The target was the tail assembly chaperone E/41/14-like protein from Shinella.

Target sequence: MTTYTLKTPVEHNNKTYSTLTFRTAKVGDLMVVDAVKGEMTQSVAIIAAIADVPIQVIKGMDLLDFKGASEAAAPFLAGFEESTATGSTS

Starting minibinder: SRDRRRAREALREVLRELEESEEDDAVNLQAVLRRLAEAMARRGVSNELVGYVVGSVFEAAMDLDKKEDIARVLRRAIEELA

The two are predicted to dock like this:
């Protein structure tokens, strides 16, 4: 597992999120992301799934933190990156 | 159609699991959606309908985090597939 520390913690539902811990994506996670429209929304959805946090936490992140978190999460998404590359239109 | 019926059955399964859950605070929508996708796949629901249902629930519930609100979205999806 890999942990990413947010430079700007996010508050959601009276909880402060200052770190994200990533797990390996499951096939079911990929099925969900495949159903999501939009490259940015797909990226947000998969990161929320493997970090096991509400999607609102990822949506509330500073963009630089999102980029850093995405880079940290990449090894855990190895089997998925092809979906984001092919999602130009639905 | 049997595709829509199987999708409704999967939705009811996930709805039951959500309502019986001991999670009284924020609900993890991505976990709910994963369980839904898996339940539909187990029942042989077509990939096209799985994508439509999961995508529709995601769009309707992406800003929601309470069990009751997400359950309402699932019930609406069942009605739309009737």
């Amino acid at each position: 597992m890999t942990t990413y520390t947010l430079k700007t913690p996010v508050e959601h539902n009276n909880k402060t999120y200052s770190t994200l811990t990533f797990r390996t994506a499951k096939v079911g996670d990929l099925m969900v992301v495949d159903a999501v429209k939009g490259e940015m929304t797909q990226s947000v959805a998969i990161i929320a799934a493997i970090a096991d946090v509400p999607i609102q936490v990822i949506k509330g992140m500073d963009l630089l933190d999102f980029k850093g978190a995405s880079e940290a999460a990449a090894p855990f998404l190895a089997g998925f990156e092809e979906s984001t590359a092919t999602g130009s239109t639905s | 159609s049997r595709d829509r019926r199987r999708a409704r059955e999967a939705l009811r399964e996930v709805l039951r699991e959500l309502e019986e859950s001991e999670e009284d605070d924020a609900v993890n929508l991505q976990a709910v959606l994963r369980r839904l996708a898996e339940a539909m796949a187990r029942r042989g629901v077509s990939n096209e309908l799985v994508g439509y249902v999961v995508g529709s629930v995601f769009e309707a519930a992406m800003d929601l985090d309470k069990k009751e609100d997400i359950a309402r979205v699932l019930r609406r999806a069942i009605e739309e597939l009737a």

Every structure and every effect on binding described here was computed, not measured.

## Mutant 1: M62->A and D65->G

With M62->A and D65->G, predicted binding was far weaker than for the starting design, which remained the baseline. In this binder loop, the M62 backbone had hydrogen-bonded to target Q56, and D65 to target H12. The mutant could not be placed reliably. Glycine may have cost a bond and loosened the loop, but the two effects were not separated.

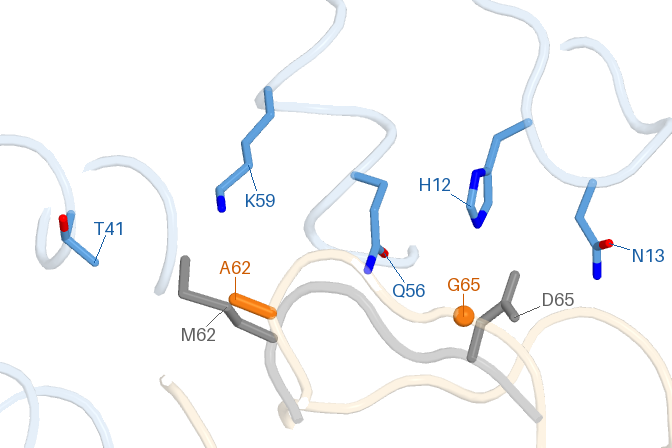
Binder M62->A and D65->G, with old side chains in gray, new in orange, and target H12, N13, T41, Q56 and K59 in blue. Throughout, dashed lines are the polar contacts of just the one model drawn; only those that persist from model to model count as bonds in the text.

## Mutant 2: L33->V and L64->G

The pair L33->V and L64->G ranked far lower than the baseline. Binder L33, on helix 2, had rested against target V32, while the loop backbone at L64 bonded to target Q56. No dependable complex emerged. A shorter hydrophobic reach, a floppier loop or both could have been responsible.

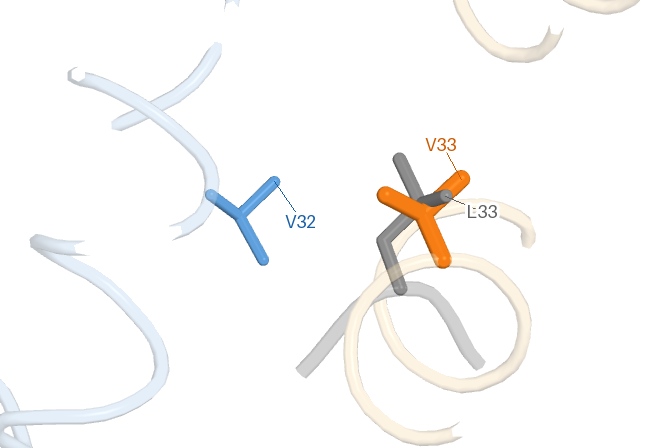
Binder L33->V beside target V32.

## Mutant 3: A26->E and G51->K

Together, A26->E and G51->K came out ahead in the prediction and formed the new baseline. Binder loop residue A26 had only grazed target N13, whereas glutamate hydrogen-bonded to target Y17 and lay against P54. On binder helix 3, G51 had hardly reached target A35, but lysine covered both D34 and A35. Either longer side chain could have outweighed the loss of binder Q30's contact with target A48.

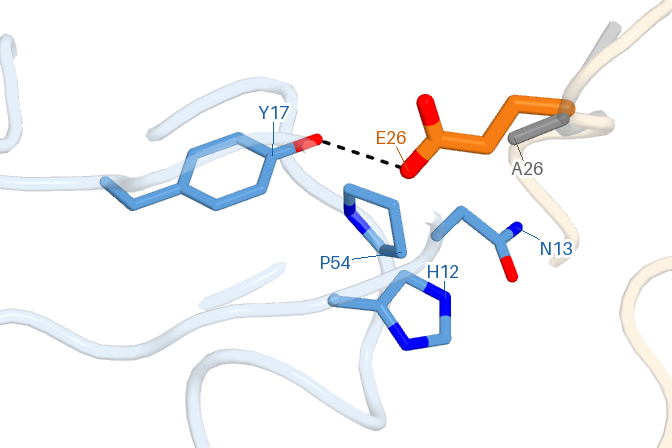
Binder A26->E with target H12, N13, Y17 and P54.

## Mutant 4: E26->N and A37->Y

Predicted binding was weaker with E26->N and A37->Y, and neither was kept. Asparagine gave up target Y17 and P54 for a hydrogen bond to H12 and contact with N13. On binder helix 2, tyrosine retained alanine's contact with target M31 and added G28. The ring may have been too bulky so near the target helix, although the rearranged loop contacts could also have mattered.

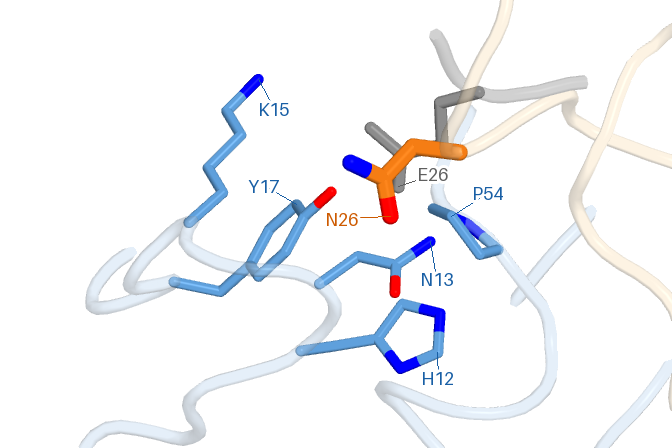
Binder E26->N among target H12, N13, K15, Y17 and P54.

## Mutant 5: R2->E and E26->N

Combining R2->E with E26->N left the ranking essentially level, so the baseline stood. Binder position 2, on helix 1, made no lasting target contact either way. Binder N26 touched and hydrogen-bonded to target N13 in place of Y17 and P54. This apparent tolerance suggested that tyrosine had been the main liability in the previous mutant.

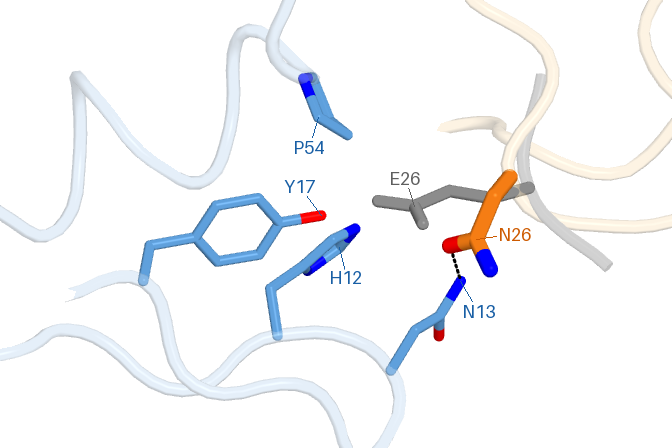
Binder E26->N near target H12, N13, Y17 and P54.

## Mutant 6: R34->Y

On its own, R34->Y fell far behind the baseline in the prediction. This helix 2 arginine had lain against target K26 and G28 and formed a salt bridge with D29, despite the nearby positive charges of target R23 and K26. With tyrosine, the binder's placement became uncertain. The salt bridge and flexible reach were probably worth more than any relief from repulsion.

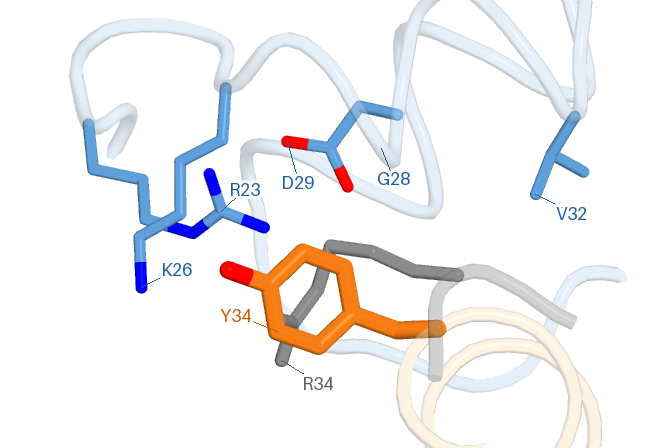
Binder R34->Y with target R23, K26, G28, D29 and V32.

## Mutant 7: L33->Q

The single substitution L33->Q made predicted binding far weaker and was dropped. Leucine had made a hydrophobic contact with target V32, and glutamine left no trustworthy arrangement of the two chains. A polar amide of similar size was presumably a poor partner for valine, although leucine may also have supported the binder's own fold.

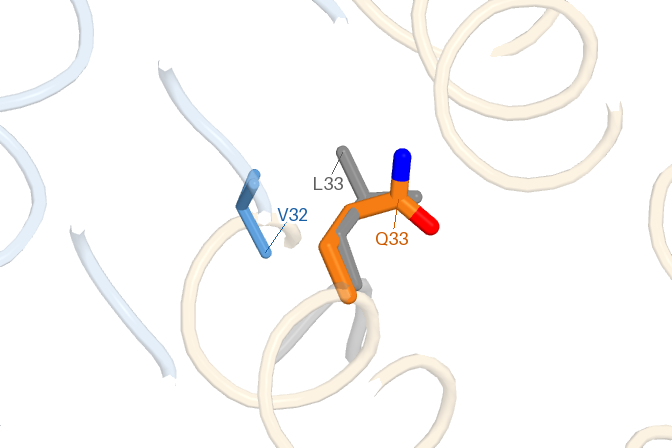
Binder L33->Q next to target V32.

## Mutant 8: E38->K

The charge reversal E38->K ranked lower than the baseline. Glutamate, on binder helix 2, had sat against target G28, while lysine found no consistent partner. Another positive charge was plausibly unwelcome one turn from binder R34, which already lay close to target R23 and K26.

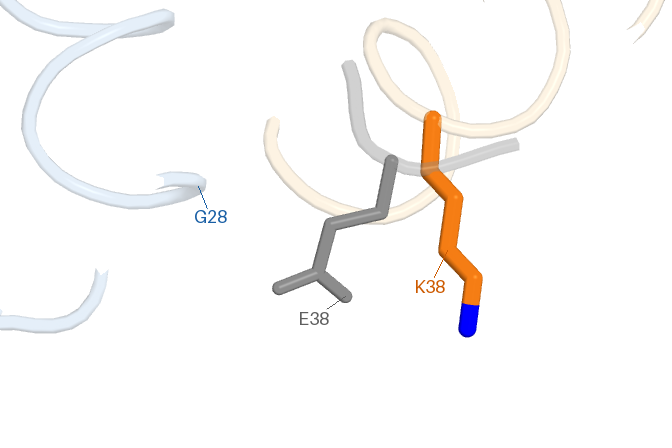
Binder E38->K and target G28.

## Mutant 9: Q30->Y and D65->N

The mutant carrying Q30->Y and D65->N came out far behind in the prediction and was discarded. In the baseline, Q30 on binder helix 2 had nestled against target A45 and A49, and binder D65 had hydrogen-bonded to target N13. The new complex was too uncertain to interpret. A rigid ring might have crowded the alanines, or the loop might have needed its negative charge.

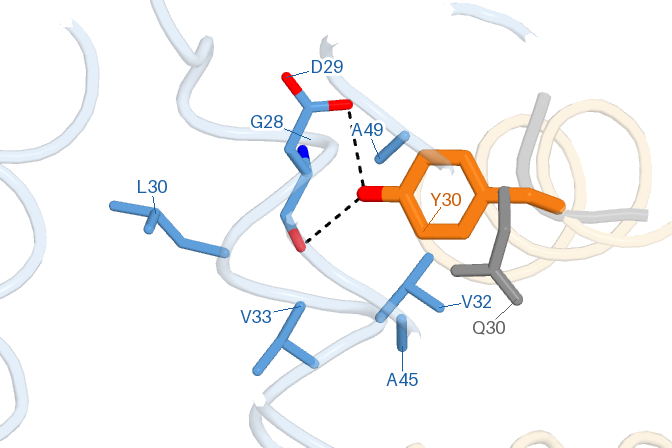
Binder Q30->Y with target residues including V32, V33, A45 and A49.

## Mutant 10: Q30->M

Predicted binding was stronger with Q30->M, which joined the baseline. Methionine kept the contacts with target A45 and A49 and extended to V32 and I55. A flexible, nonpolar chain seemed to suit this hydrophobic patch better than an amide. Elsewhere, binder E26 gained packing and a hydrogen bond with target N13, and the backbone of binder D63 bonded to target Q56.

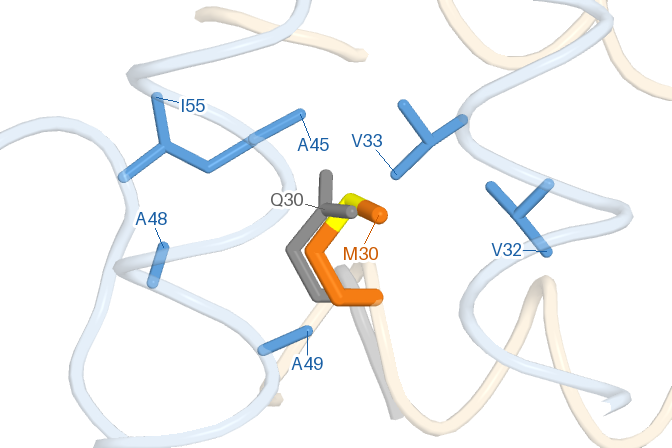
Binder Q30->M among target V32, V33, A45, A48, A49 and I55.

## Mutant 11: N28->L and V54->W

With N28->L and V54->W the design ranked far lower, and the baseline held. In the binder loop, leucine exchanged asparagine's hydrogen bond to target D52 for packing against D52, V53 and P54. On helix 3, tryptophan added target M31 to valine's partners, V32 and A35.

Although binder M30 gained target A48, both M30 and L33 lost target V32, and binder R34 lost target G28. The large indole may have levered helix 2 away, but the missing hydrogen bond could have contributed too.

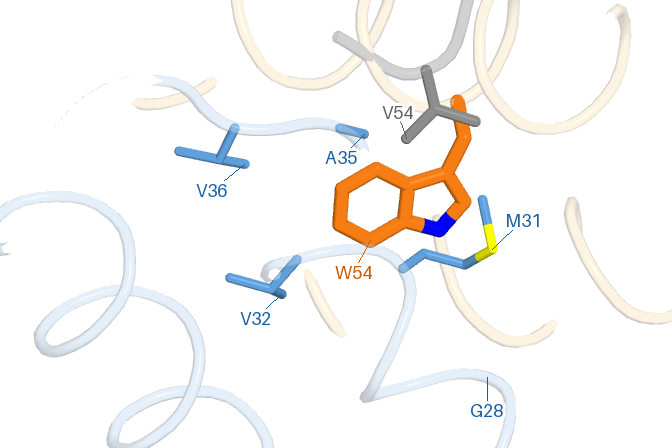
Binder V54->W with target G28, M31, V32, A35 and V36.

## Mutant 12: A31->P and A82->Q

Introducing A31->P and A82->Q made predicted binding far stronger, and both were carried forward. Their own contacts explained little. Neither alanine had engaged the target steadily, proline merely brushed target D52, and the C-terminal glutamine found no regular partner.

Nearby, however, binder N28 gained a hydrogen bond to the backbone of target D52 and contacts with V53 and P54. Binder E26 and R34 lost packing against target N13 and D29, respectively. Proline, early in helix 2, may have steadied the preceding loop, though it was never tested alone.

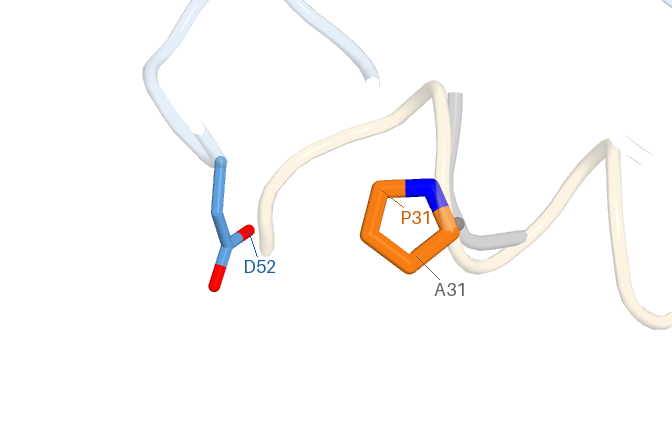
Binder A31->P beside target D52.

## Mutant 13: E38->K and D65->R

The combination of E38->K and D65->R came out behind the baseline in the prediction. Lysine again lost target G28. Binder D65 had by now been hydrogen-bonding to target H12, N13 and Q56, whereas arginine bonded and packed only with N13, although the backbone of binder M62 picked up target Q56. Since E38->K had already ranked lower alone, arginine's share was unclear.

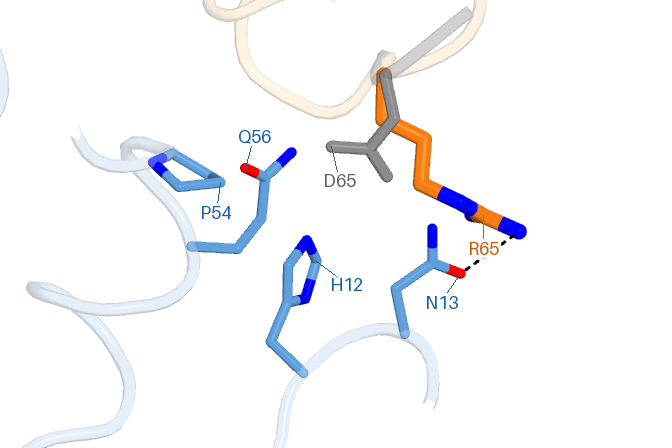
Binder D65->R with target H12, N13, P54 and Q56.

## Mutant 14: K51->Q and F58->Q

Two helix 3 substitutions, K51->Q and F58->Q, gave far weaker predicted binding and were not retained. Binder Q51 only skimmed target D34 and A35, where lysine had packed. Binder F58 had spanned target V36, T41, A45 and I55, but glutamine kept just V36 and bonded to the backbone of target K37. Binder D65 also lost its bond to target Q56. Removing the ring from a largely hydrophobic surface seemed the likelier cause, though it was not isolated.

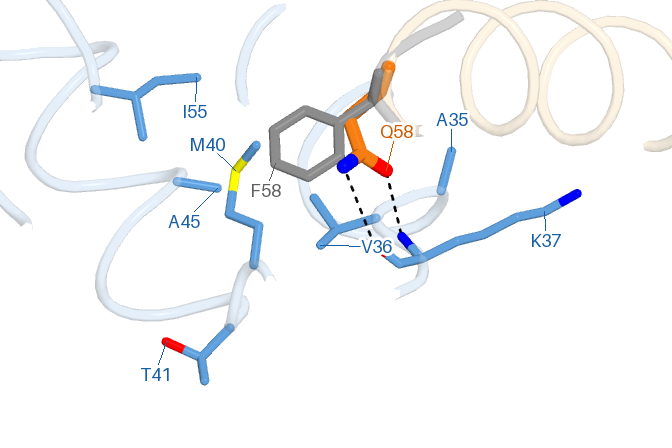
Binder F58->Q with target residues including V36, K37, T41, A45 and I55.

## Mutant 15: R34->Q and G55->Y

Pairing R34->Q with G55->Y ranked lower than the baseline. Glutamine still touched target G28 and escaped the like charges, but lost target K26 and the salt bridge to D29. On helix 3, glycine had scarcely met target A35, while tyrosine lay across A35, V36 and K37. Binder M62 also gained target I55. The added packing may have been too little to repay the lost salt bridge.

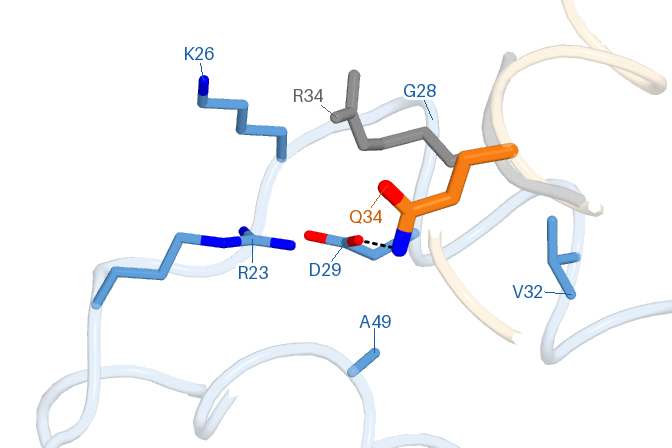
Binder R34->Q with target residues including R23, K26, G28 and D29.

## Mutant 16: A37->V and K51->R

Predicted binding was about the same with A37->V and K51->R, so the baseline was unchanged. Valine added target V32 to alanine's contact with M31. Arginine stayed against target A35 and replaced lysine's packing on D34 with a salt bridge. These new contacts brought no evident net gain, so the substitutions were either both tolerated or offset each other.

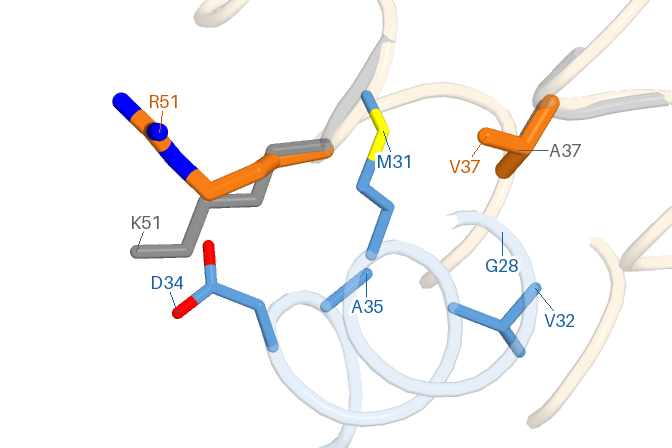
Binder A37->V and K51->R with target G28, M31, V32, D34 and A35.

## The resulting design

The best design was mutant 12, which carried A26->E, Q30->M, A31->P, G51->K and A82->Q and ranked far higher than the start, with a confidently predicted interface.

Final sequence: SRDRRRAREALREVLRELEESEEDDEVNLMPVLRRLAEAMARRGVSNELVKYVVGSVFEAAMDLDKKEDIARVLRRAIEELQ

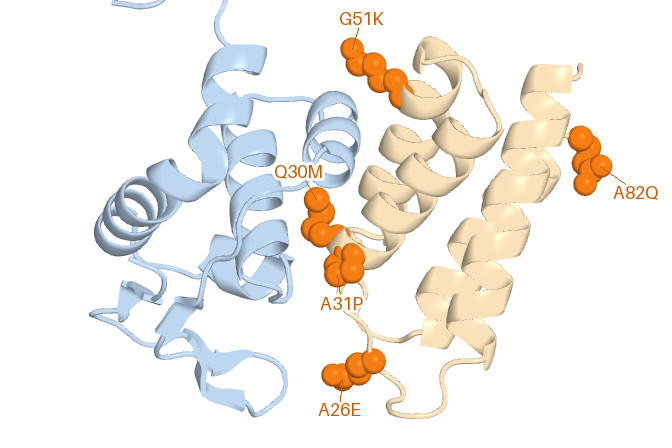
The whole final complex, with the target in pale blue, the binder in pale orange and side chains that differ from the start as orange spheres.

## What the predictions favored

The predictions favored a hydrophobic center, with binder M30, L33, V54 and F58 covering target V32, A35, V36, A45, A49 and I55. Single substitutions supported flexible methionine at 30 and leucine at 33 over glutamine. The case for a compact residue at 54 and an aromatic one at 58 rested on paired substitutions.

Around that center, they favored binder R34 pairing with target D29, and glutamate over lysine at binder position 38. The best design also used short polar side chains in its loops, N28 against target D52 and D65 against target H12, N13 and Q56. Proline at binder position 31 and long side chains at 26 and 51 arrived in favorable pairs, with some apparent latitude at the latter two.

The clearest things to avoid were a polar residue at binder position 33, tyrosine at 34 and lysine at 38. With less certainty, the predictions also disfavored large rings at 30, 37 or 54 and glycine at 64 or 65. Added contacts alone did not ensure stronger predicted binding, particularly when packing on target V32 or the salt bridge to target D29 was lost.